The target is a bacterial Cyanovirin-N domain-containing protein: MKRNCWLLICVCALLASSAFGQDKCSVRTTHARYGTTCQGFVSTGAGQPLAPFTLLGTCTGDASGFFTCQGTQSFGGFVVPAVDAGQSTVNPDCTGQITYNQGTPSELDINFLVLNDGKELRGMLQNSGSAVQCDLIRMDKDPN

The starting binder is a nanobody (VHH) of 112 residues: EVQLVESGGGLVQAGGSLRLSCVASGINISNNLMAWYRQPPGNERDWVATIVGDIIFYADSVKGRFTVSRDNAKNTLYLQMNSLEPEDTATYYCWDQRYQIWGQGTLVTVSS

The site on the target combines strands and loops. The strands supply hydrophobic Ala51, Phe75, Phe78, Val80, Pro81 and Val83, alongside polar Gln73 and acidic Asp84. The loops add Thr44, Gly45, Ala46, Gln48, Pro49, Gly76, Asn101, Thr104, Pro105 and Ser106.

Every structure and binding effect here is computed, not measured. Numbering runs sequentially along each chain, without an antibody scheme. Each variant is built on and compared with the current lead, initially the starting nanobody.

What would you expect from Trp95Gln, in the binder's CDR3 loop?

Prediction: Weaker binding, probably. Neither version settles into a reliable position on the target, so contacts cannot explain the difference. Trading a large aromatic ring for a flexible amide may remove useful packing surface. Trp95 stays.

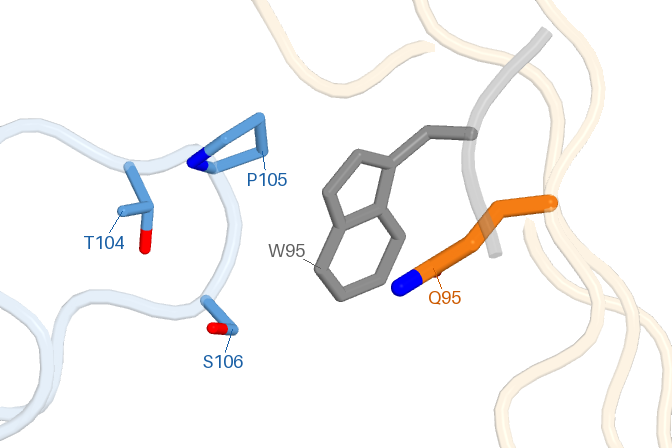
Trp95Gln near target Thr104, Pro105 and Ser106, with the old side chain in gray, the new one in orange and target residues in blue. Dashes in these pictures mark polar contacts in a single prediction; the discussion ignores those that don't recur across predictions.

Would you expect Gln97Asp + Gln100Lys, both in CDR3, to destabilise the complex?

Prediction: No, the complex is likely to be far more stable. The binder now adopts a well-defined position. Its Asp97 hydrogen-bonds to target Gln73 and Ser106. Its Lys100 forms a salt bridge with target Asp84, hydrogen-bonds to the backbone of Val83 and rests against Asn101 and Ser106.

Both charges seem well placed, with a carboxylate facing hydrogen-bond donors and an amine facing acceptors, though this variant cannot divide the credit. It becomes the current lead.

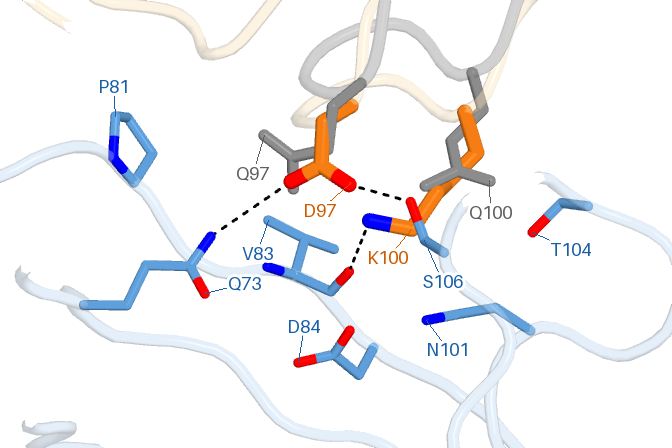
Gln97Asp + Gln100Lys with target residues including Gln73, Val83, Asp84, Asn101 and Ser106.

Does the reversal Lys100Gln lose or gain affinity relative to the current lead?

Prediction: It loses a great deal of modelled affinity. Even with Asp97 still present, the binder can no longer be placed reliably. This isolates the lysine's contribution and suggests that its charge, its reach or both help anchor CDR3 near target Val83 and Asp84. Lys100 is kept.

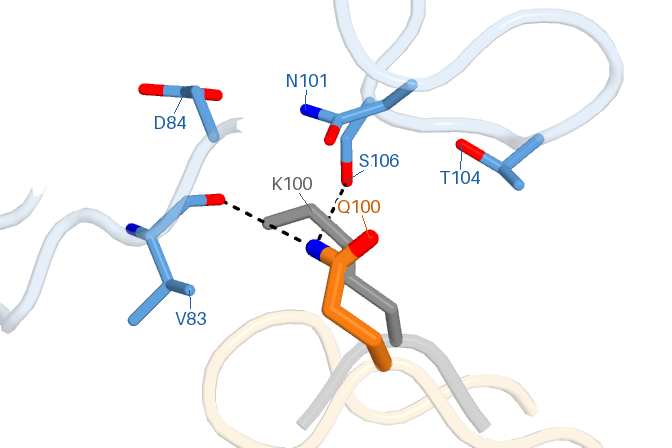
Lys100Gln beside target Val83, Asp84, Asn101, Thor104 and Ser106.

If we introduce Asn32Glu + Arg98Gln, does binding go down?

Prediction: No, computed binding goes up. In CDR1, binder position 32 swaps a glancing contact with target Pro81 for one with Val80. In CDR3, Gln98 lies against target Pro81, as arginine did. These small shifts do not explain the gain. The pair makes the binder more negative, which might matter, but neither edit is tested alone. Both pass into the current lead.

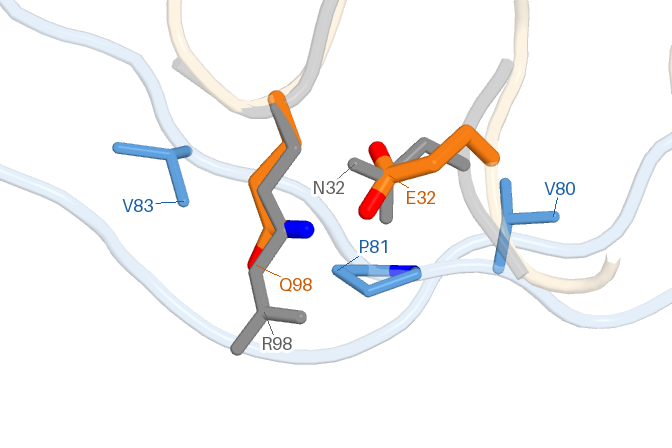
Asn32Glu + Arg98Gln next to target Val80, Pro81 and Val83.

Is the Tyr58Gly variant, edited in CDR2, the better binder here?

Prediction: No, it is predicted to be comparable. Binder Tyr58 hydrogen-bonds to target Gln48 through its backbone, while Gly58 only brushes that residue. Neither the ring nor that bond appears decisive in this design. With no clear gain, the current lead retains tyrosine.

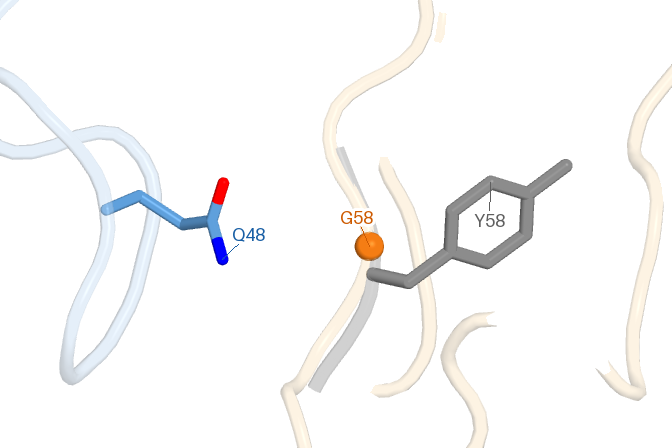
Tyr58Gly shown with target Gln48.

Does Asp54Lys + Asp97Ser raise binding?

Prediction: It doesn't; expected binding falls sharply. In CDR2, Lys54 leans on target Phe78, which aspartate only grazed. Binder Ser97 keeps the hydrogen bond to target Ser106 but loses the one to Gln73. A short, neutral hydroxyl probably cannot span both partners as a carboxylate does, although the charge reversal at 54 may also hurt. Neither edit is kept.

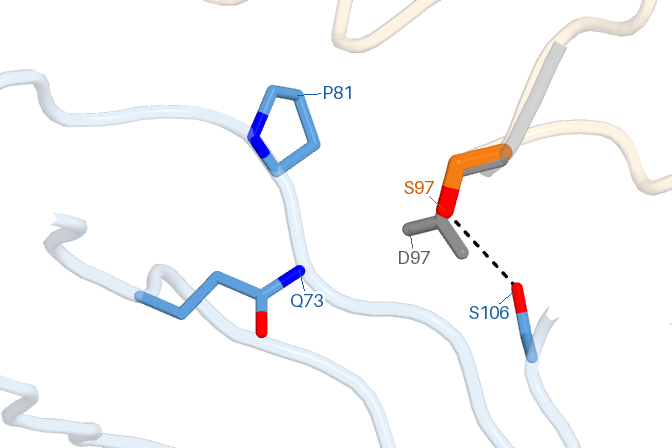
The Asp97Ser edit with target Gln73, Pro81 and Ser106.

What would you expect if Gln98Arg + Lys100Gln were applied to the binder?

Prediction: Expect much weaker binding. Either residue at binder position 98 contacts target Pro81. Gln100 preserves the bond to the target's Val83 backbone and adds one to Asn101, but gives up lysine's packing against Asn101 and Ser106.

The earlier single reversal makes position 100 the main suspect. The current lead does not show the salt bridge to target Asp84, so lysine's value probably extends beyond that pairing. Both edits are dropped.

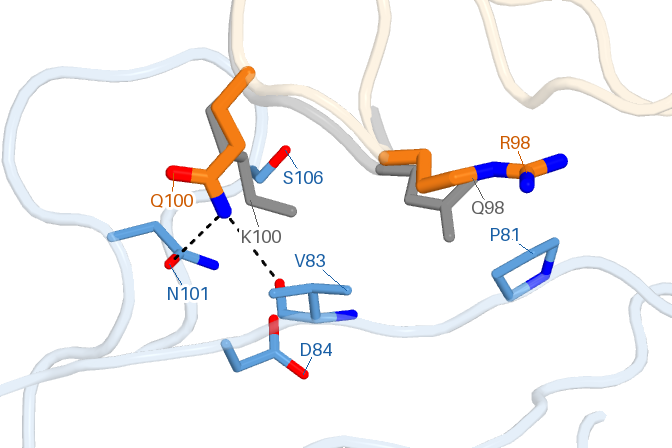
Gln98Arg + Lys100Gln among target Pro81, Val83, Asp84, Asn101 and Ser106.

Would Gly53Met + Asp97Tyr destabilise the complex?

Prediction: Yes, it is likely to be severely destabilised. No dependable binding arrangement remains. Tyrosine puts a bulky ring where the binder's aspartate linked target Gln73 and Ser106, and methionine adds bulk where CDR2 skimmed target Phe78. Either could disturb the fit, and the current lead is unchanged.

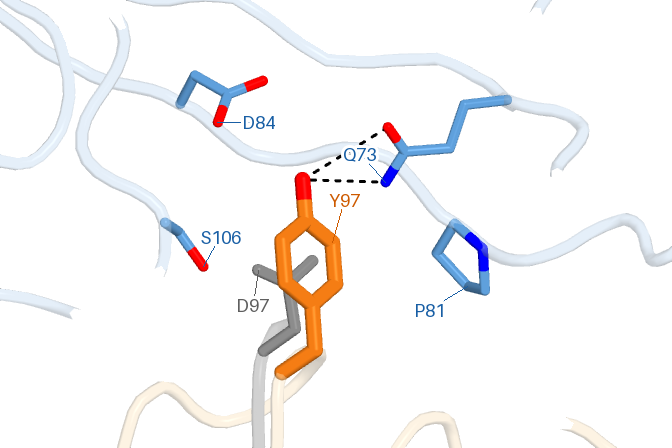
The Asp97Tyr edit with target Gln73, Pro81, Asp84 and Ser106.

Does Ala59Pro + Asp97Ser gain or lose affinity?

Prediction: It loses affinity in the model. Binder position 59, in CDR2, has no lasting contact with the target as either alanine or proline. Ser97 again holds target Ser106 and lets go of Gln73. The same missing bond in two weaker variants points toward Asp97, although proline could also strain the backbone. Neither edit carries forward.

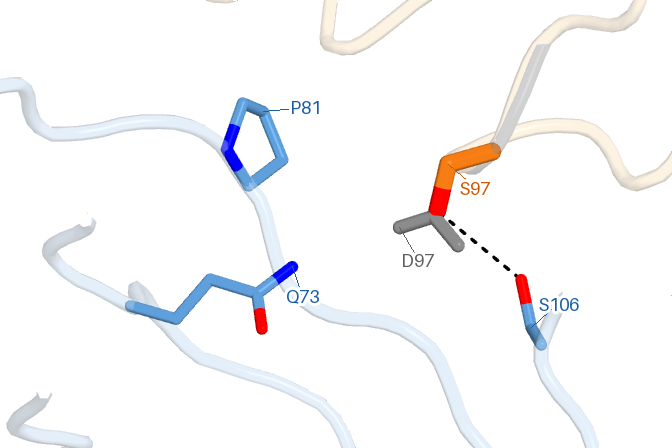
Asp97Ser alongside target Gln73, Pro81 and Ser106.

If we make Thr50Val + Gly53Ser in CDR2, does binding go down?

Prediction: Yes, predicted binding drops. The contacts do not account for this. Binder Ser53 settles against target Phe78, Gln98 picks up target Val83, and Lys100 regains its salt bridge with target Asp84. Position 50 makes no consistent contact either way. The cost may lie in the loop's own shape, through losing glycine's flexibility or threonine's hydroxyl. The pair is set aside.

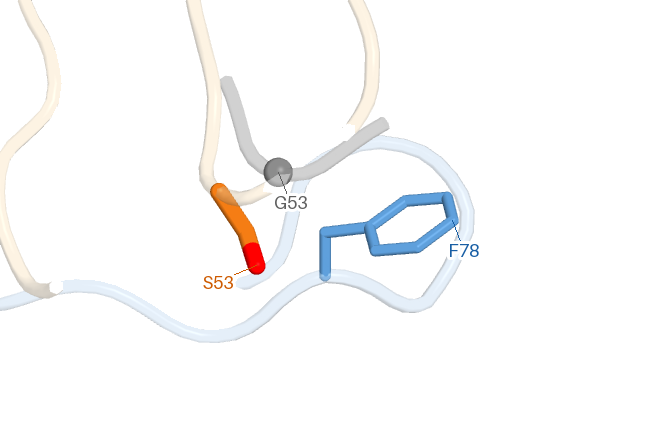
The Gly53Ser edit beside target Phe78.

Is Phe57Asn, another CDR2 variant, the better binder?

Prediction: Yes, it is predicted to be far better. Phenylalanine simply rested on target Thr44, whereas Asn57 hydrogen-bonds to it and sits against Gln48. Other binder residues join in: Thr50 now contacts target Thr44 and bonds to its backbone, and framework Lys63 bonds to target Gln48.

A small amide seems to suit this polar loop better than an aromatic ring, perhaps letting the surrounding surface draw closer. This variant becomes the current lead.

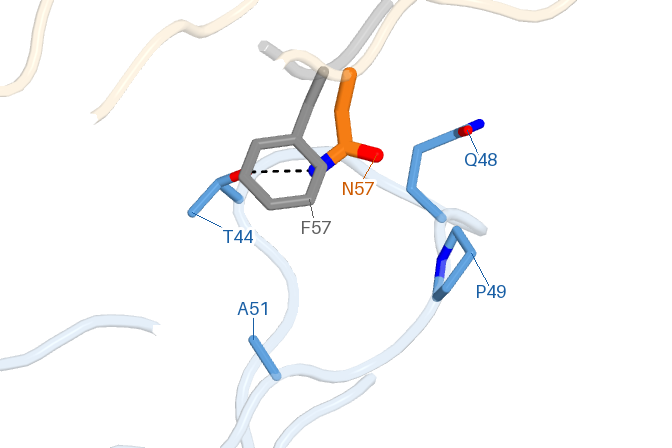
Phe57Asn with target Thr44, Gln48, Pro49 and Ala51.

Does Lys100Arg raise binding?

Prediction: It doesn't; it lowers computed binding greatly. Arginine keeps the positive charge and lysine's contacts, even adding a hydrogen bond to target Asn101 and packing against Thr104. However, binder Trp95 loses its hydrogen bond to target Ser106. The broader guanidinium group may crowd this region, so charge alone appears insufficient. Lys100 stays.

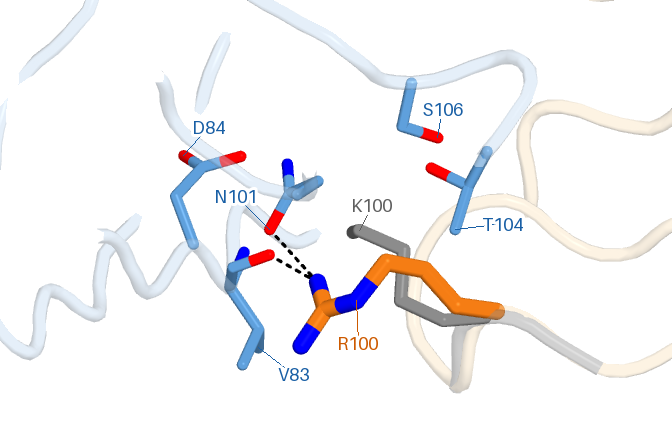
Lys100Arg among target Val83, Asp84, Asn101, Thor104 and Ser106.

What should we expect from Asp54Glu + Asp97Ala?

Prediction: Far weaker binding, most likely. The binder's placement becomes uncertain. Alanine's methyl group cannot make the hydrogen bonds to target Gln73 and Ser106, while glutamate lengthens a side chain that now lies against target Phe78. The loss at 97 is the likelier cause, given the other variants there, but it is not isolated. Both aspartates remain.

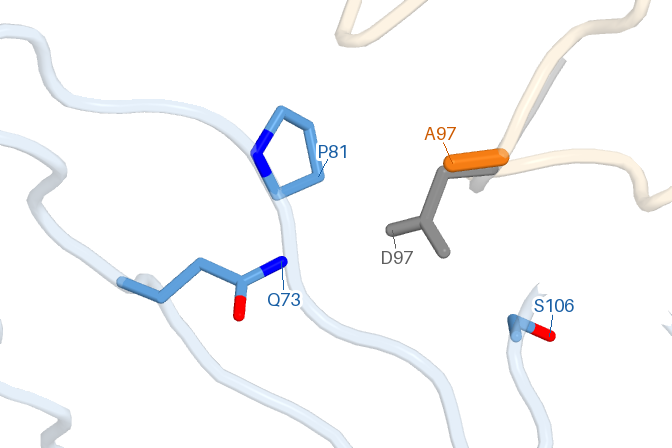
The Asp97Ala edit near target Gln73, Pro81 and Ser106.

Would you expect Thr50Ala to destabilise the complex?

Prediction: Yes, the modelled complex is much less stable. Alanine loses both the packing against target Thr44 and the hydrogen bond to its backbone, and binder Lys63 no longer bonds to target Gln48. Thr50 had no regular target contact before Phe57Asn, yet now seems to support a shared polar network. It is retained.

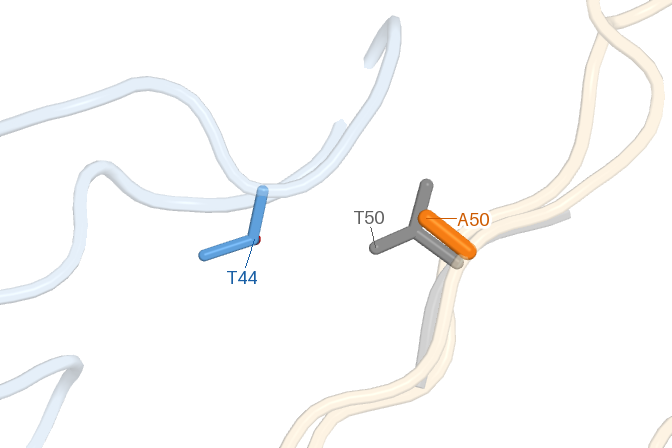
Thr50Ala next to target Thr44.

Does Gly53Trp lose or gain affinity against the current lead?

Prediction: It is expected to lose affinity. Tryptophan presses against target Phe78 and hydrogen-bonds to the backbone of Val79. Meanwhile, binder Val52 loses its packing with target Val80, and binder Trp95 its bond to target Ser106. The large ring may win local contacts by nudging the rest of the interface out of place. Gly53 stays.

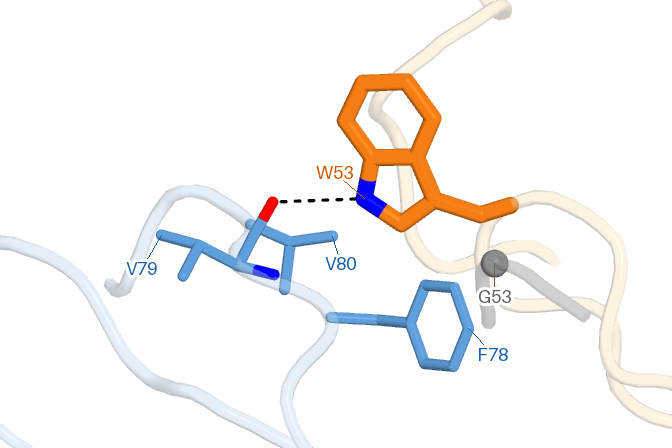
Gly53Trp beside target Phe78, Val79 and Val80.

If we introduce Glu32Tyr in CDR1, does binding go down?

Prediction: Yes, modelled binding drops. Where glutamate hardly reached target Val80, tyrosine lies against both Val80 and Pro81, and binder Ile55 gains contact with target Gly76. But binder Asp97 loses its hydrogen bond to target Gln73, which plausibly outweighs the extra packing. Glu32 is kept.

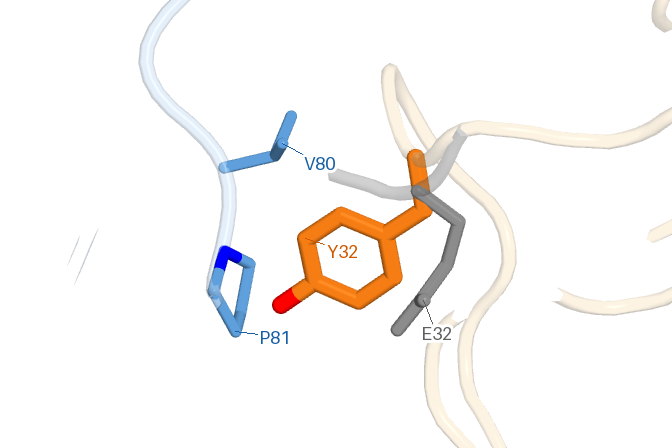
Glu32Tyr with target Val80 and Pro81.

The best design overall carries Asn32Glu + Phe57Asn + Gln97Asp + Arg98Gln + Gln100Lys. It is predicted to bind far better than the starting nanobody, with a confidently modelled interface.

Its sequence is: EVQLVESGGGLVQAGGSLRLSCVASGINISNELMAWYRQPPGNERDWVATIVGDIINYADSVKGRFTVSRDNAKNTLYLQMNSLEPEDTATYYCWDDQYKIWGQGTLVTVSS

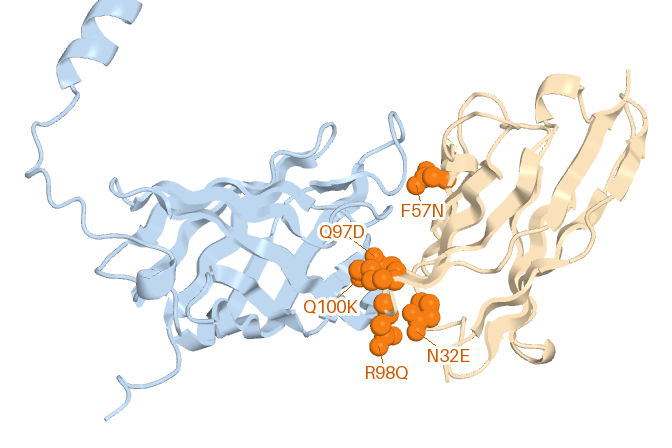
The whole final complex, with the target in pale blue, the binder in pale orange and side chains that differ from the start as orange spheres.

For this target, the predictions favor two polar anchors. One is in CDR3, where a short carboxylate at 97 links target Gln73 and Ser106, and lysine at 100 reaches the target's Val83 backbone while lying along Asn101 and Ser106. Binder Trp95 supports them by covering target Thr104 and Pro105 and bonding to Ser106. The other anchor is in CDR2, where the small polar side chains of Thr50 and Asn57 engage target Thr44, while framework Asp60 and Lys63 bond to target Gln48.

Around these anchors, the modelled packing is largely hydrophobic. Binder Leu33 and Val52 meet target Phe75, Ile55 meets target Phe78, and Tyr37 and Trp102 meet target Pro105, though none of these binder positions is varied. Binder Glu32 and Gln98 are favored as a pair, and the ring at 58 appears dispensable where tested.

The predictions argue against glutamine or arginine at binder position 100, glutamine at 95, alanine at 50, and the aromatic rings seen at 32, 53 and 57. Every variant replacing Asp97 also fares worse, although each carries a second edit. Above all, they favor side chains that preserve the anchoring hydrogen bonds over larger ones that add contact at their expense.